# Fitting an antibody Fv to a phage regulatory protein

A surface made of short helices and a glycine-rich loop poses an awkward chemical problem: it offers bare backbone and small nonpolar patches, interspersed with charged side chains. A binder has to cover the nonpolar parts without stranding the polar ones. The target here was such a surface, on a phage regulatory protein from Methylovorus glucosotrophus.

Target sequence: MFRMDKHQKNVVDQVISLIEGGRPALAAALDISEQAIHKWVKSGRIPTERVRDVEELINFQITRYEMRPDIYGTQPENKAA

Starting Fv: VH: QVQLVQSGAEMKKPGASVKVSCKASGYTFILALIHWVRQAPGQGLEWMGWIILDRDKTNYAQKFQDWVTMTRDTSINTAYMELRLRSDDTAVYYCARNNSGSSYDYLEDWGQGTLVTVSS VL: DIQMTQSPSFLSASVGDRVTITCRASQGIDSYLAWYQQKPGKAPKLLIYAASSLQRGVPSRFGGSGSGTEFTLTISSLQPEDFATYYCQQTFITPWTFGPGTKVEIK

Predicted structure:
Amino acid sequence: MFRMDKHQKNVVDQVISLIEGGRPALAAALDISEQAIHKWVKSGRIPTERVRDVEELINFQITRYEMRPDIYGTQPENKAA
Amino acid sequence: QVQLVQSGAEMKKPGASVKVSCKASGYTFILALIHWVRQAPGQGLEWMGWIILDRDKTNYAQKFQDWVTMTRDTSINTAYMELRLRSDDTAVYYCARNNSGSSYDYLEDWGQGTLVTVSS
Amino acid sequence: DIQMTQSPSFLSASVGDRVTITCRASQGIDSYLAWYQQKPGKAPKLLIYAASSLQRGVPSRFGGSGSGTEFTLTISSLQPEDFATYYCQQTFITPWTFGPGTKVEIK
Repeated sequence: MFRMDKHQKNVVDQVISLIEGGRPALAAALDISEQAIHKWVKSGRIPTERVRDVEELINFQITRYEMRPDIYGTQPENKAA
Repeated sequence: QVQLVQSGAEMKKPGASVKVSCKASGYTFILALIHWVRQAPGQGLEWMGWIILDRDKTNYAQKFQDWVTMTRDTSINTAYMELRLRSDDTAVYYCARNNSGSSYDYLEDWGQGTLVTVSS
Repeated sequence: DIQMTQSPSFLSASVGDRVTITCRASQGIDSYLAWYQQKPGKAPKLLIYAASSLQRGVPSRFGGSGSGTEFTLTISSLQPEDFATYYCQQTFITPWTFGPGTKVEIK
């Protein structure tokens, strides 16, 4: 069911909300523990080494520039190739 | 609206297997998790495991690891739980859907339950 | 595995009473706790998720609180239709263990 994110939800919450099976399914897809994803929820940050895998898993619905702007900066405004 | 409809009641002997079906409607099958939970007569709820419906991934409670097999048929949106039965496996077996749209986890939708009676 | 306990195991109360059911986890589970109501012959029904969030369609007399290891379900004014067994469940770490249940009877 389509629940809107609460106003204060971080990007990790938004990513998990796109996964039909929730946190357990995301953990299984990335081959990591559910507790690791809980730590992401609390910090509001997806670890740098996981950003690309998560981006691909959710079909780029949330991009690396949205997940970690502190690492990737603003999405380049390159024209479509 | 998500609906989970389970197969009908079964009567079995110890040593036989039972395969309970759970047909899902009202959501996509991709990365969805179906949990299986049982309840012996007059007893509490016992979590058995889950299956991700579009991947070859399952997670079983240790107690059931050698006894249960969870499978799916995505062409008909159906999950299955197969259990090799012992005399103490009489219970109602439920399927339940892992929620979506929240970072917290819970069992949002439940099937109606399937009574499996094991008698010698 | 995380063990869940509930108290009381059984209670009897009058219509209009305030009822409190306690659930305890053997280790910290943050707010990964759900409450379910089960009436005889029916599947469990989700009442509360994330320890304190009320599921859509559930009457406002139900409330949840707690985090970490101690949680409560409260029914602010018990109604005849609240005769049921109530289960907590931790959803922090697989296996997602249930509490043993609390049976509520109306006097």

All structures and binding effects were computed, and none was tested experimentally. Numbering runs sequentially along each chain. Binder residues are marked VH or VL, and unmarked residues belong to the target.

## CDR-H1 and CDR-L2

The first variant put serine in place of VH Phe29, which had no steady target contact, and threonine in place of VL Ser53, which grazed Lys6. In silico, affinity improved over the starting design, and both changes were carried forward.

VL Thr53 packed on Lys6 and hydrogen-bonded to His7, while VH Ser29 still made no steady contact. Elsewhere, VH Gly101 gained a backbone bond to Ser17 and VH Thr28 lost its bond to Glu20. Threonine's extra methyl may have helped seat its hydroxyl, but neither change was tried alone.

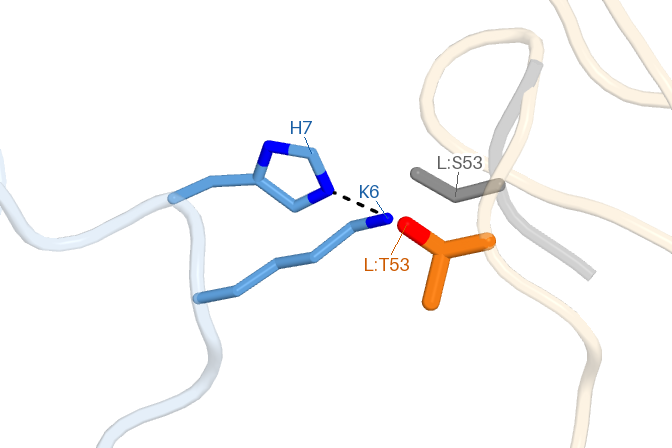
Threonine (orange) in place of VL Ser53 (gray), with target Lys6 and His7 (blue). Only one of the repeated predictions is pictured each time, with dashes for its possible hydrogen bonds; the description keeps to bonds found in a majority of the models.

Next came phenylalanine in place of VH Leu33, which lay against Gly21 and Pro24. What followed for predicted binding was severe impairment, and leucine stayed. The ring touched the same residues, so the contacts alone did not explain the loss. A bulkier, stiffer side chain probably fitted badly so close to the target's backbone.

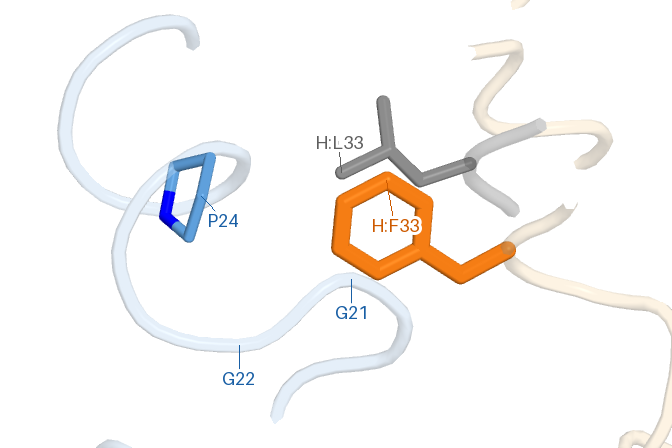
Phenylalanine in place of VH Leu33, with target Gly21, Gly22 and Pro24.

## The edges of CDR-H2 and CDR-L3

Lysine in place of VH Arg55, which only brushed Ala29 and Leu57, gave no shift in modelled binding. The lysine merely skimmed Ala29, suggesting that neither side chain contributed much. Like every tie in this series, the variant was set aside.

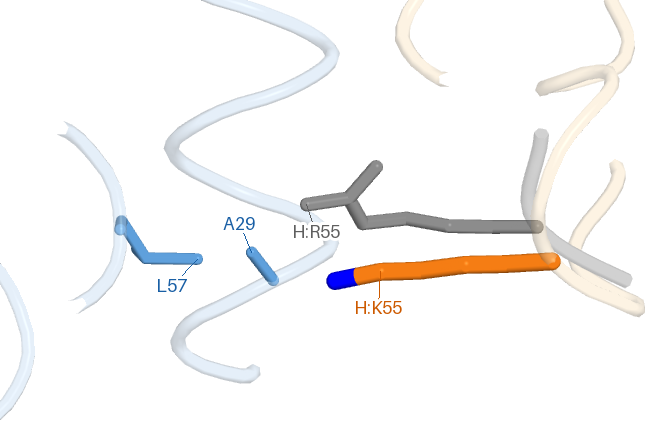
Lysine in place of VH Arg55, with target Ala29 and Leu57.

Another variant had valine in place of VL Ile93, which rested on Gln35. Its computed affinity was on par with the running best. Valine still reached Gln35, so isoleucine's extra carbon seemed dispensable.

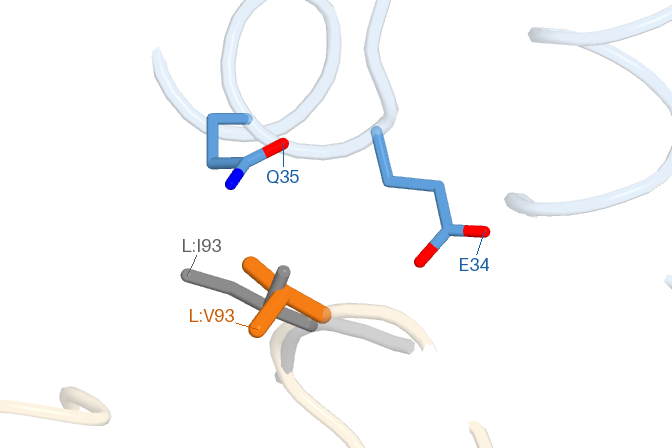
Valine in place of VL Ile93, with target Glu34 and Gln35.

## CDR-H3 and the target's glycine loop

The binder was then changed by arginine in place of VH Asn98, which packed against Gly21. The predicted result was enhanced binding, and this became the running best.

VH Arg98 hydrogen-bonded to the backbone of Ile19 and Glu20 and lay against Gly22. CDR-H1 also engaged more fully, with VH Ile30 contacting Ile19 and Glu20, and VH Leu31 reaching Ala29. Backbone carbonyls at the end of a helix carry partial negative charge, which plausibly suited a long, positive side chain.

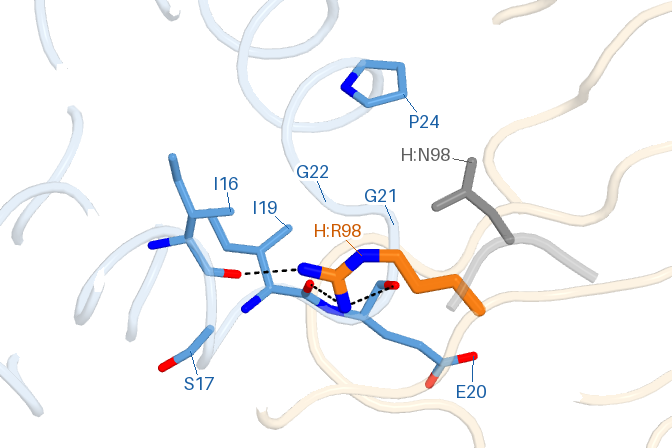
Arginine in place of VH Asn98, with the target stretch from Ile19 to Gly22.

The next variant combined tyrosine in place of that backbone-bonded VH Arg98 with glutamine in place of VH Asn99, which hardly touched Glu20. Modelled binding declined, and the pair was dropped.

VH Tyr98 covered Glu20, Gly21 and Gly22 without arginine's hydrogen bonds, and VH Gln99 found no steady partner. The VH Gly101 bond to Ser17 also disappeared. Losing the charge was a likely cause, although this variant could not separate the changes.

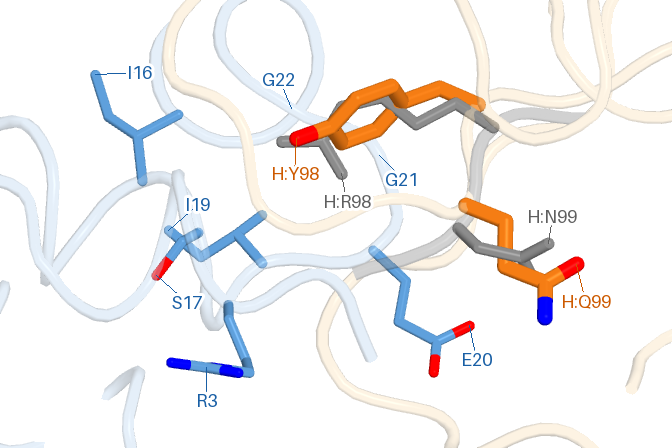
Tyrosine in place of VH Arg98 and glutamine in place of VH Asn99, with target Ile19 to Gly22.

Starting from the same contacts, another variant used lysine in place of VH Arg98 and leucine in place of VH Asn99. In silico, its affinity matched the running best.

VH Lys98 touched Gly22 but lacked the backbone bonds, and VH Leu99 only grazed Glu20. Unless leucine was compensating, a flexible positive side chain mattered more than arginine's particular hydrogen bonds.

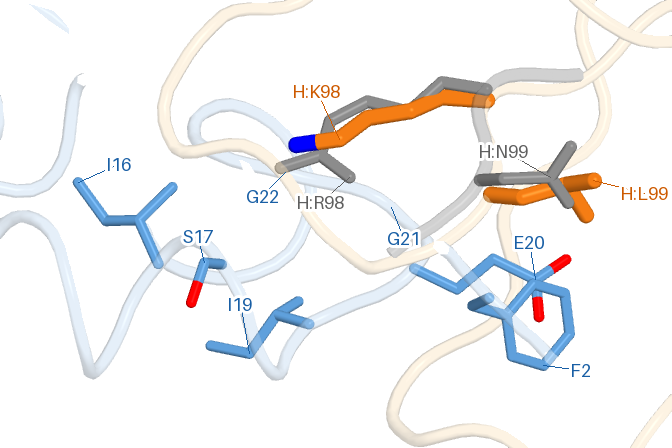
Lysine in place of VH Arg98 and leucine in place of VH Asn99, with target Ile19 to Gly22.

Aspartate was then tried in place of VH Ser103, which bonded to the His7 backbone and packed on Asp13 and Ile16. There was no net effect on predicted binding. The new carboxylate sat near the like charge of Asp13, and VH Ser102 and VL Thr53 lost their bonds to Asp5 and His7. A new backbone hydrogen bond with Ser17 may have offset these costs.

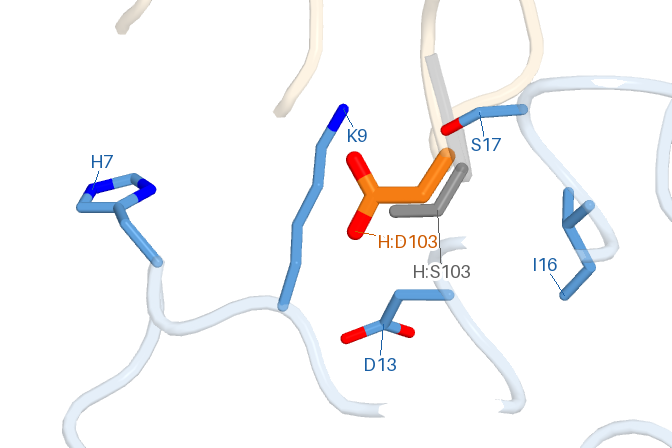
Aspartate in place of VH Ser103, with target His7, Asp13, Ile16 and Ser17.

## The helices facing CDR-L3 and CDR-H2

Threonine in place of VL Ile93, the residue resting on Gln35, produced no shift in computed binding. Its hydroxyl hydrogen-bonded to Gln35, while VL Asp30 stopped packing on His38. An exposed hydrogen bond competes with water, which may be why it bought nothing.

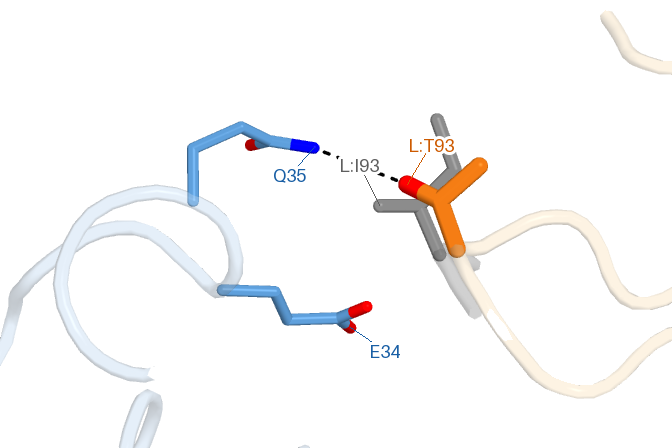
Threonine in place of VL Ile93, with target Glu34 and Gln35.

The following variant carried phenylalanine in place of VH Ile52, which contacted Ala25. Its modelled affinity improved over the running best, and the change was kept.

The ring spanned Ala25 and Ala28. VH Leu31 gave up Ala25 and gained Leu57, and VL Ile93 and VL Thr94 packed on Glu34. Alanines leave a shallow nonpolar patch on a helix, which a flat ring could plausibly cover better than isoleucine.

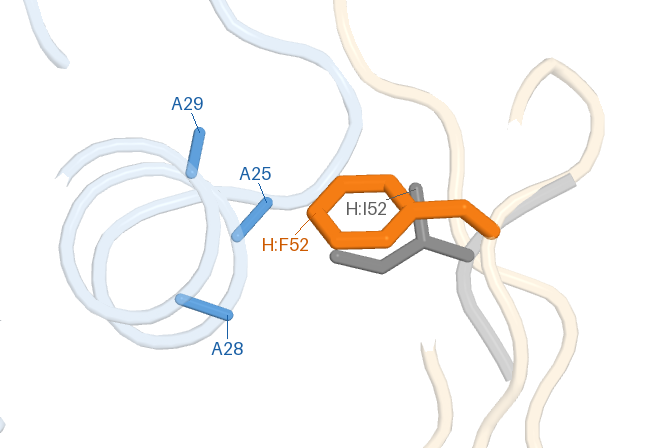
Phenylalanine in place of VH Ile52, with target Ala25, Ala28 and Ala29.

## The polar side chains of CDR-H3

Glutamine was put in place of VH Asp105, which packed on Arg23, formed a salt bridge with it and bonded to its backbone. What followed for predicted binding was no net effect.

Glutamine kept the backbone bond and packed on Arg23 and Pro24. VH Arg98 gained a bond to the Ile16 backbone, while VL Thr91 lost its bond to Arg23. The salt bridge thus appeared replaceable, at least with these adjustments.

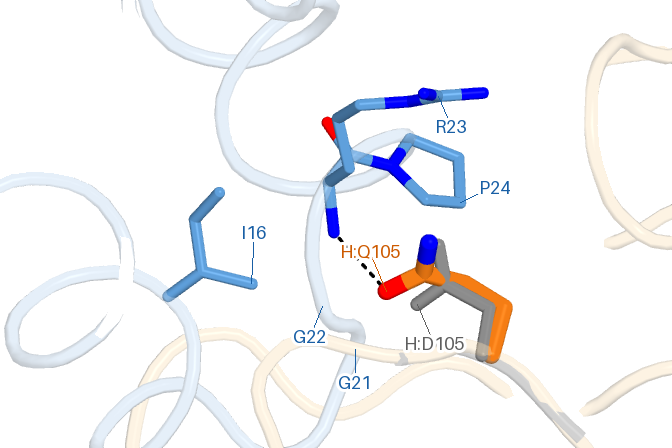
Glutamine in place of VH Asp105, with target Arg23 and Pro24.

Aspartate in place of VH Glu108, the salt-bridge partner of Arg3, left modelled binding where it was. The shorter side chain had no steady target contact. An ion pair so near the target's N-terminus was probably too mobile and solvated to be worth much.

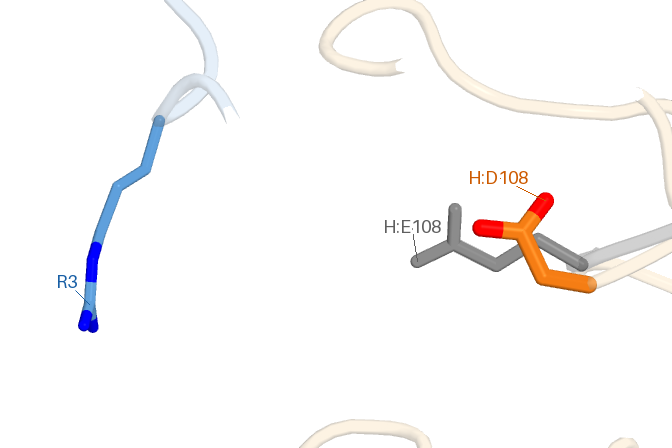
Aspartate in place of VH Glu108, with target Arg3.

Next was glutamine in place of VH Ser100, which lightly touched Ser17, Leu18 and Glu20. In silico, affinity stayed level with the running best. Glutamine packed on Phe2, Leu18 and Glu20, but the cost of ordering a flexible polar side chain may have cancelled the added contact.

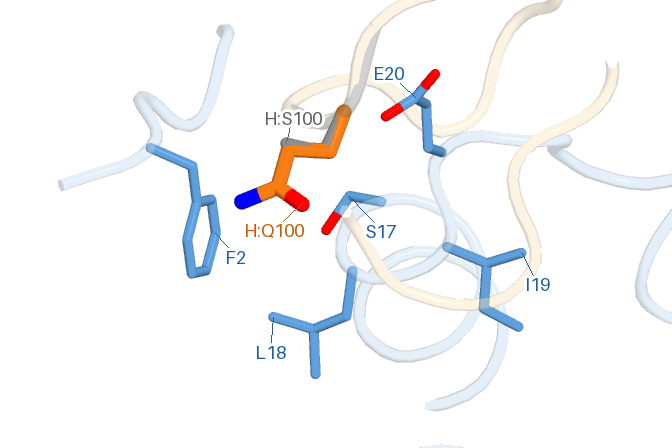
Glutamine in place of VH Ser100, with target Phe2, Leu18 and Glu20.

## The two CDR3 loops

Valine in place of VL Ile93 was tried again, now that the isoleucine lay against both Glu34 and Gln35. No net effect on binding was predicted. Valine barely reached either residue, while VL Asp30 and VL Tyr32 gained packing on His38. Close contact at this position again seemed optional.

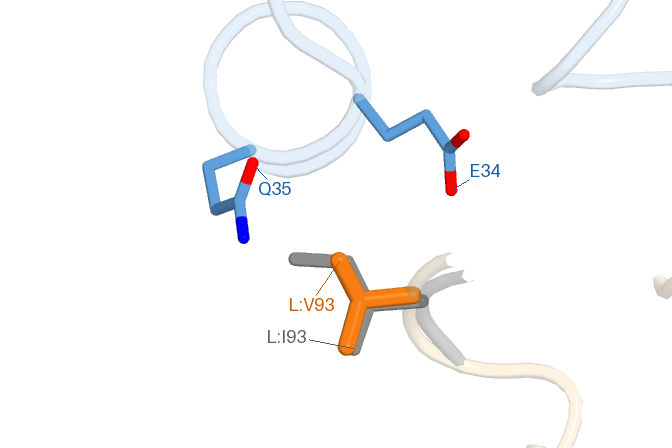
Valine in place of VL Ile93, with target Glu34 and Gln35.

Tyrosine then went in alone in place of VH Arg98, which still bonded to the Ile19 and Glu20 backbone and touched Gly22. The result was a decline in computed binding, and arginine was retained.

The ring again covered Glu20 to Gly22 without those bonds. VH Trp50 lost its packing on Pro24, and VH Lys57 its salt bridge to Asp31. Tyrosine was therefore enough to cause a predicted loss. Together with the lysine variant, this suggested a need for positive charge and flexibility.

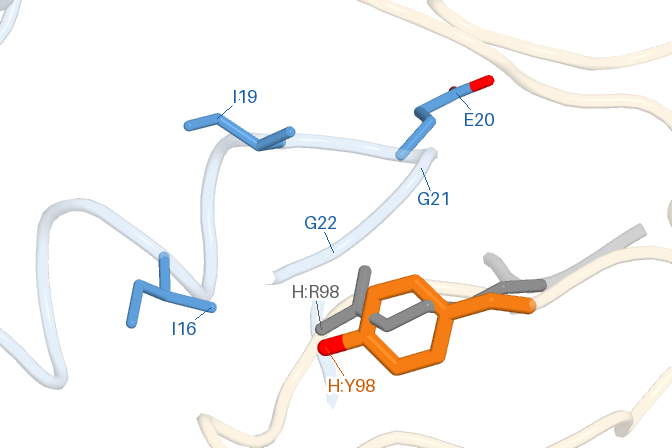
Tyrosine in place of VH Arg98, with target Ile19 to Gly22.

## CDR-H1 and outlying contacts

One variant paired arginine in place of VH Ile30 with tryptophan in place of framework residue VL Tyr49. The isoleucine packed on Ile19 and Ile58 and shared a backbone bond with Glu20, whereas the tyrosine just brushed Asp5. Modelled affinity was on par with the running best.

VH Arg30 traded those contacts for a bond to the Leu57 backbone, and VL Trp49 packed on His7. Either both changes were neutral or their effects cancelled.

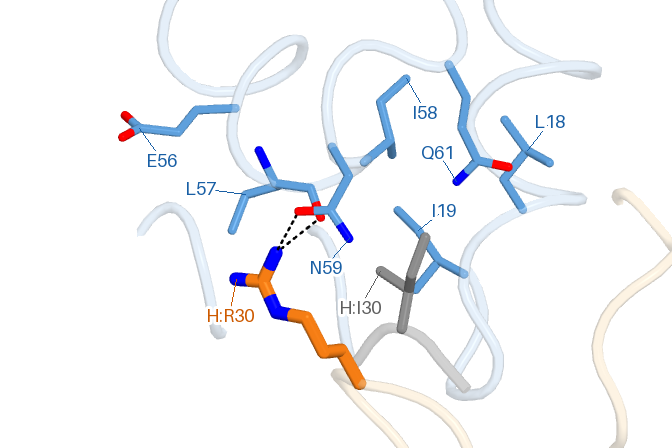
Arginine in place of VH Ile30, with target Ile19, Leu57 and Ile58.

The binder was also changed by methionine in place of VH Leu31 and lysine in place of VH Asn59. The leucine packed on Ile19, Ala29 and Leu57 and made a backbone bond with Gly21, while the asparagine scarcely reached Glu34. Predicted binding showed no net change.

Methionine kept all of those contacts except Ala29. VH Lys59 formed a salt bridge with Glu34, but the one between VH Lys57 and Asp31 vanished, so gains and losses may have balanced.

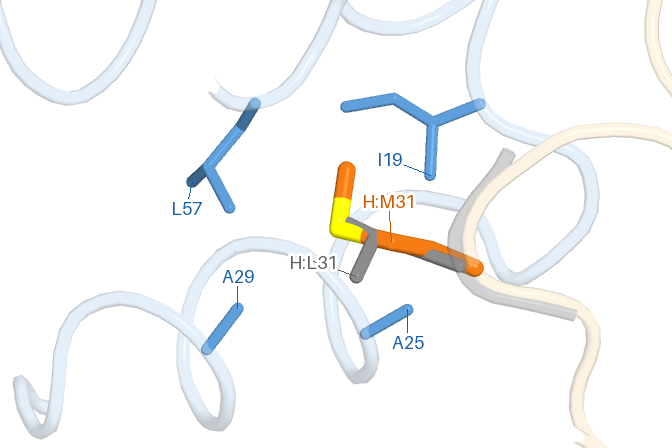
Methionine in place of VH Leu31, with target Ile19, Ala29 and Leu57.

## The whole interface

The best design overall carried VH Ser29, VH Phe52, VH Arg98 and VL Thr53. It was predicted to bind far better than the starting Fv, with a confidently modelled interface.

Final Fv: VH: QVQLVQSGAEMKKPGASVKVSCKASGYTSILALIHWVRQAPGQGLEWMGWIFLDRDKTNYAQKFQDWVTMTRDTSINTAYMELRLRSDDTAVYYCARRNSGSSYDYLEDWGQGTLVTVSS VL: DIQMTQSPSFLSASVGDRVTITCRASQGIDSYLAWYQQKPGKAPKLLIYAASTLQRGVPSRFGGSGSGTEFTLTISSLQPEDFATYYCQQTFITPWTFGPGTKVEIK

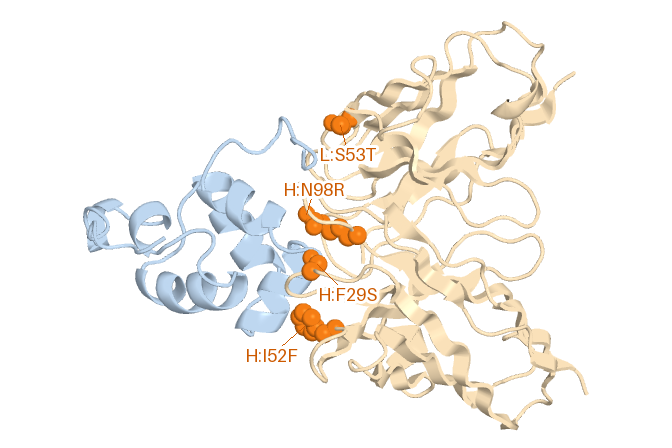
The final complex, with the target pale blue, the binder pale orange and side chains that differ from the start as orange spheres.

The predictions favored a binder built around the target stretch from Ile19 to Ala29. That meant a long, positive side chain at VH position 98 against the loop backbone, an aromatic ring at VH 52 over Ala25 and Ala28, and the more compact leucine at VH 33 against Gly21 and Pro24. VH Ser29 and VL Thr53 were favored as a pair.

Around this core, the preferred model had nonpolar side chains at VH 30 and 31 on Ile19, and a hydrogen-bond acceptor at VH 105 for the Arg23 backbone. VH Trp50 and VL Trp96 packed on Pro24, though neither was varied. VH 55, 100, 103 and 108 and VL 93 tolerated the changes tried, and extra contacts at the rim brought no predicted gain by themselves.

The changes to avoid were tyrosine at VH 98 and, above all, phenylalanine at VH 33. The models welcomed a ring over the alanine patch but penalized both rings placed against the glycine loop.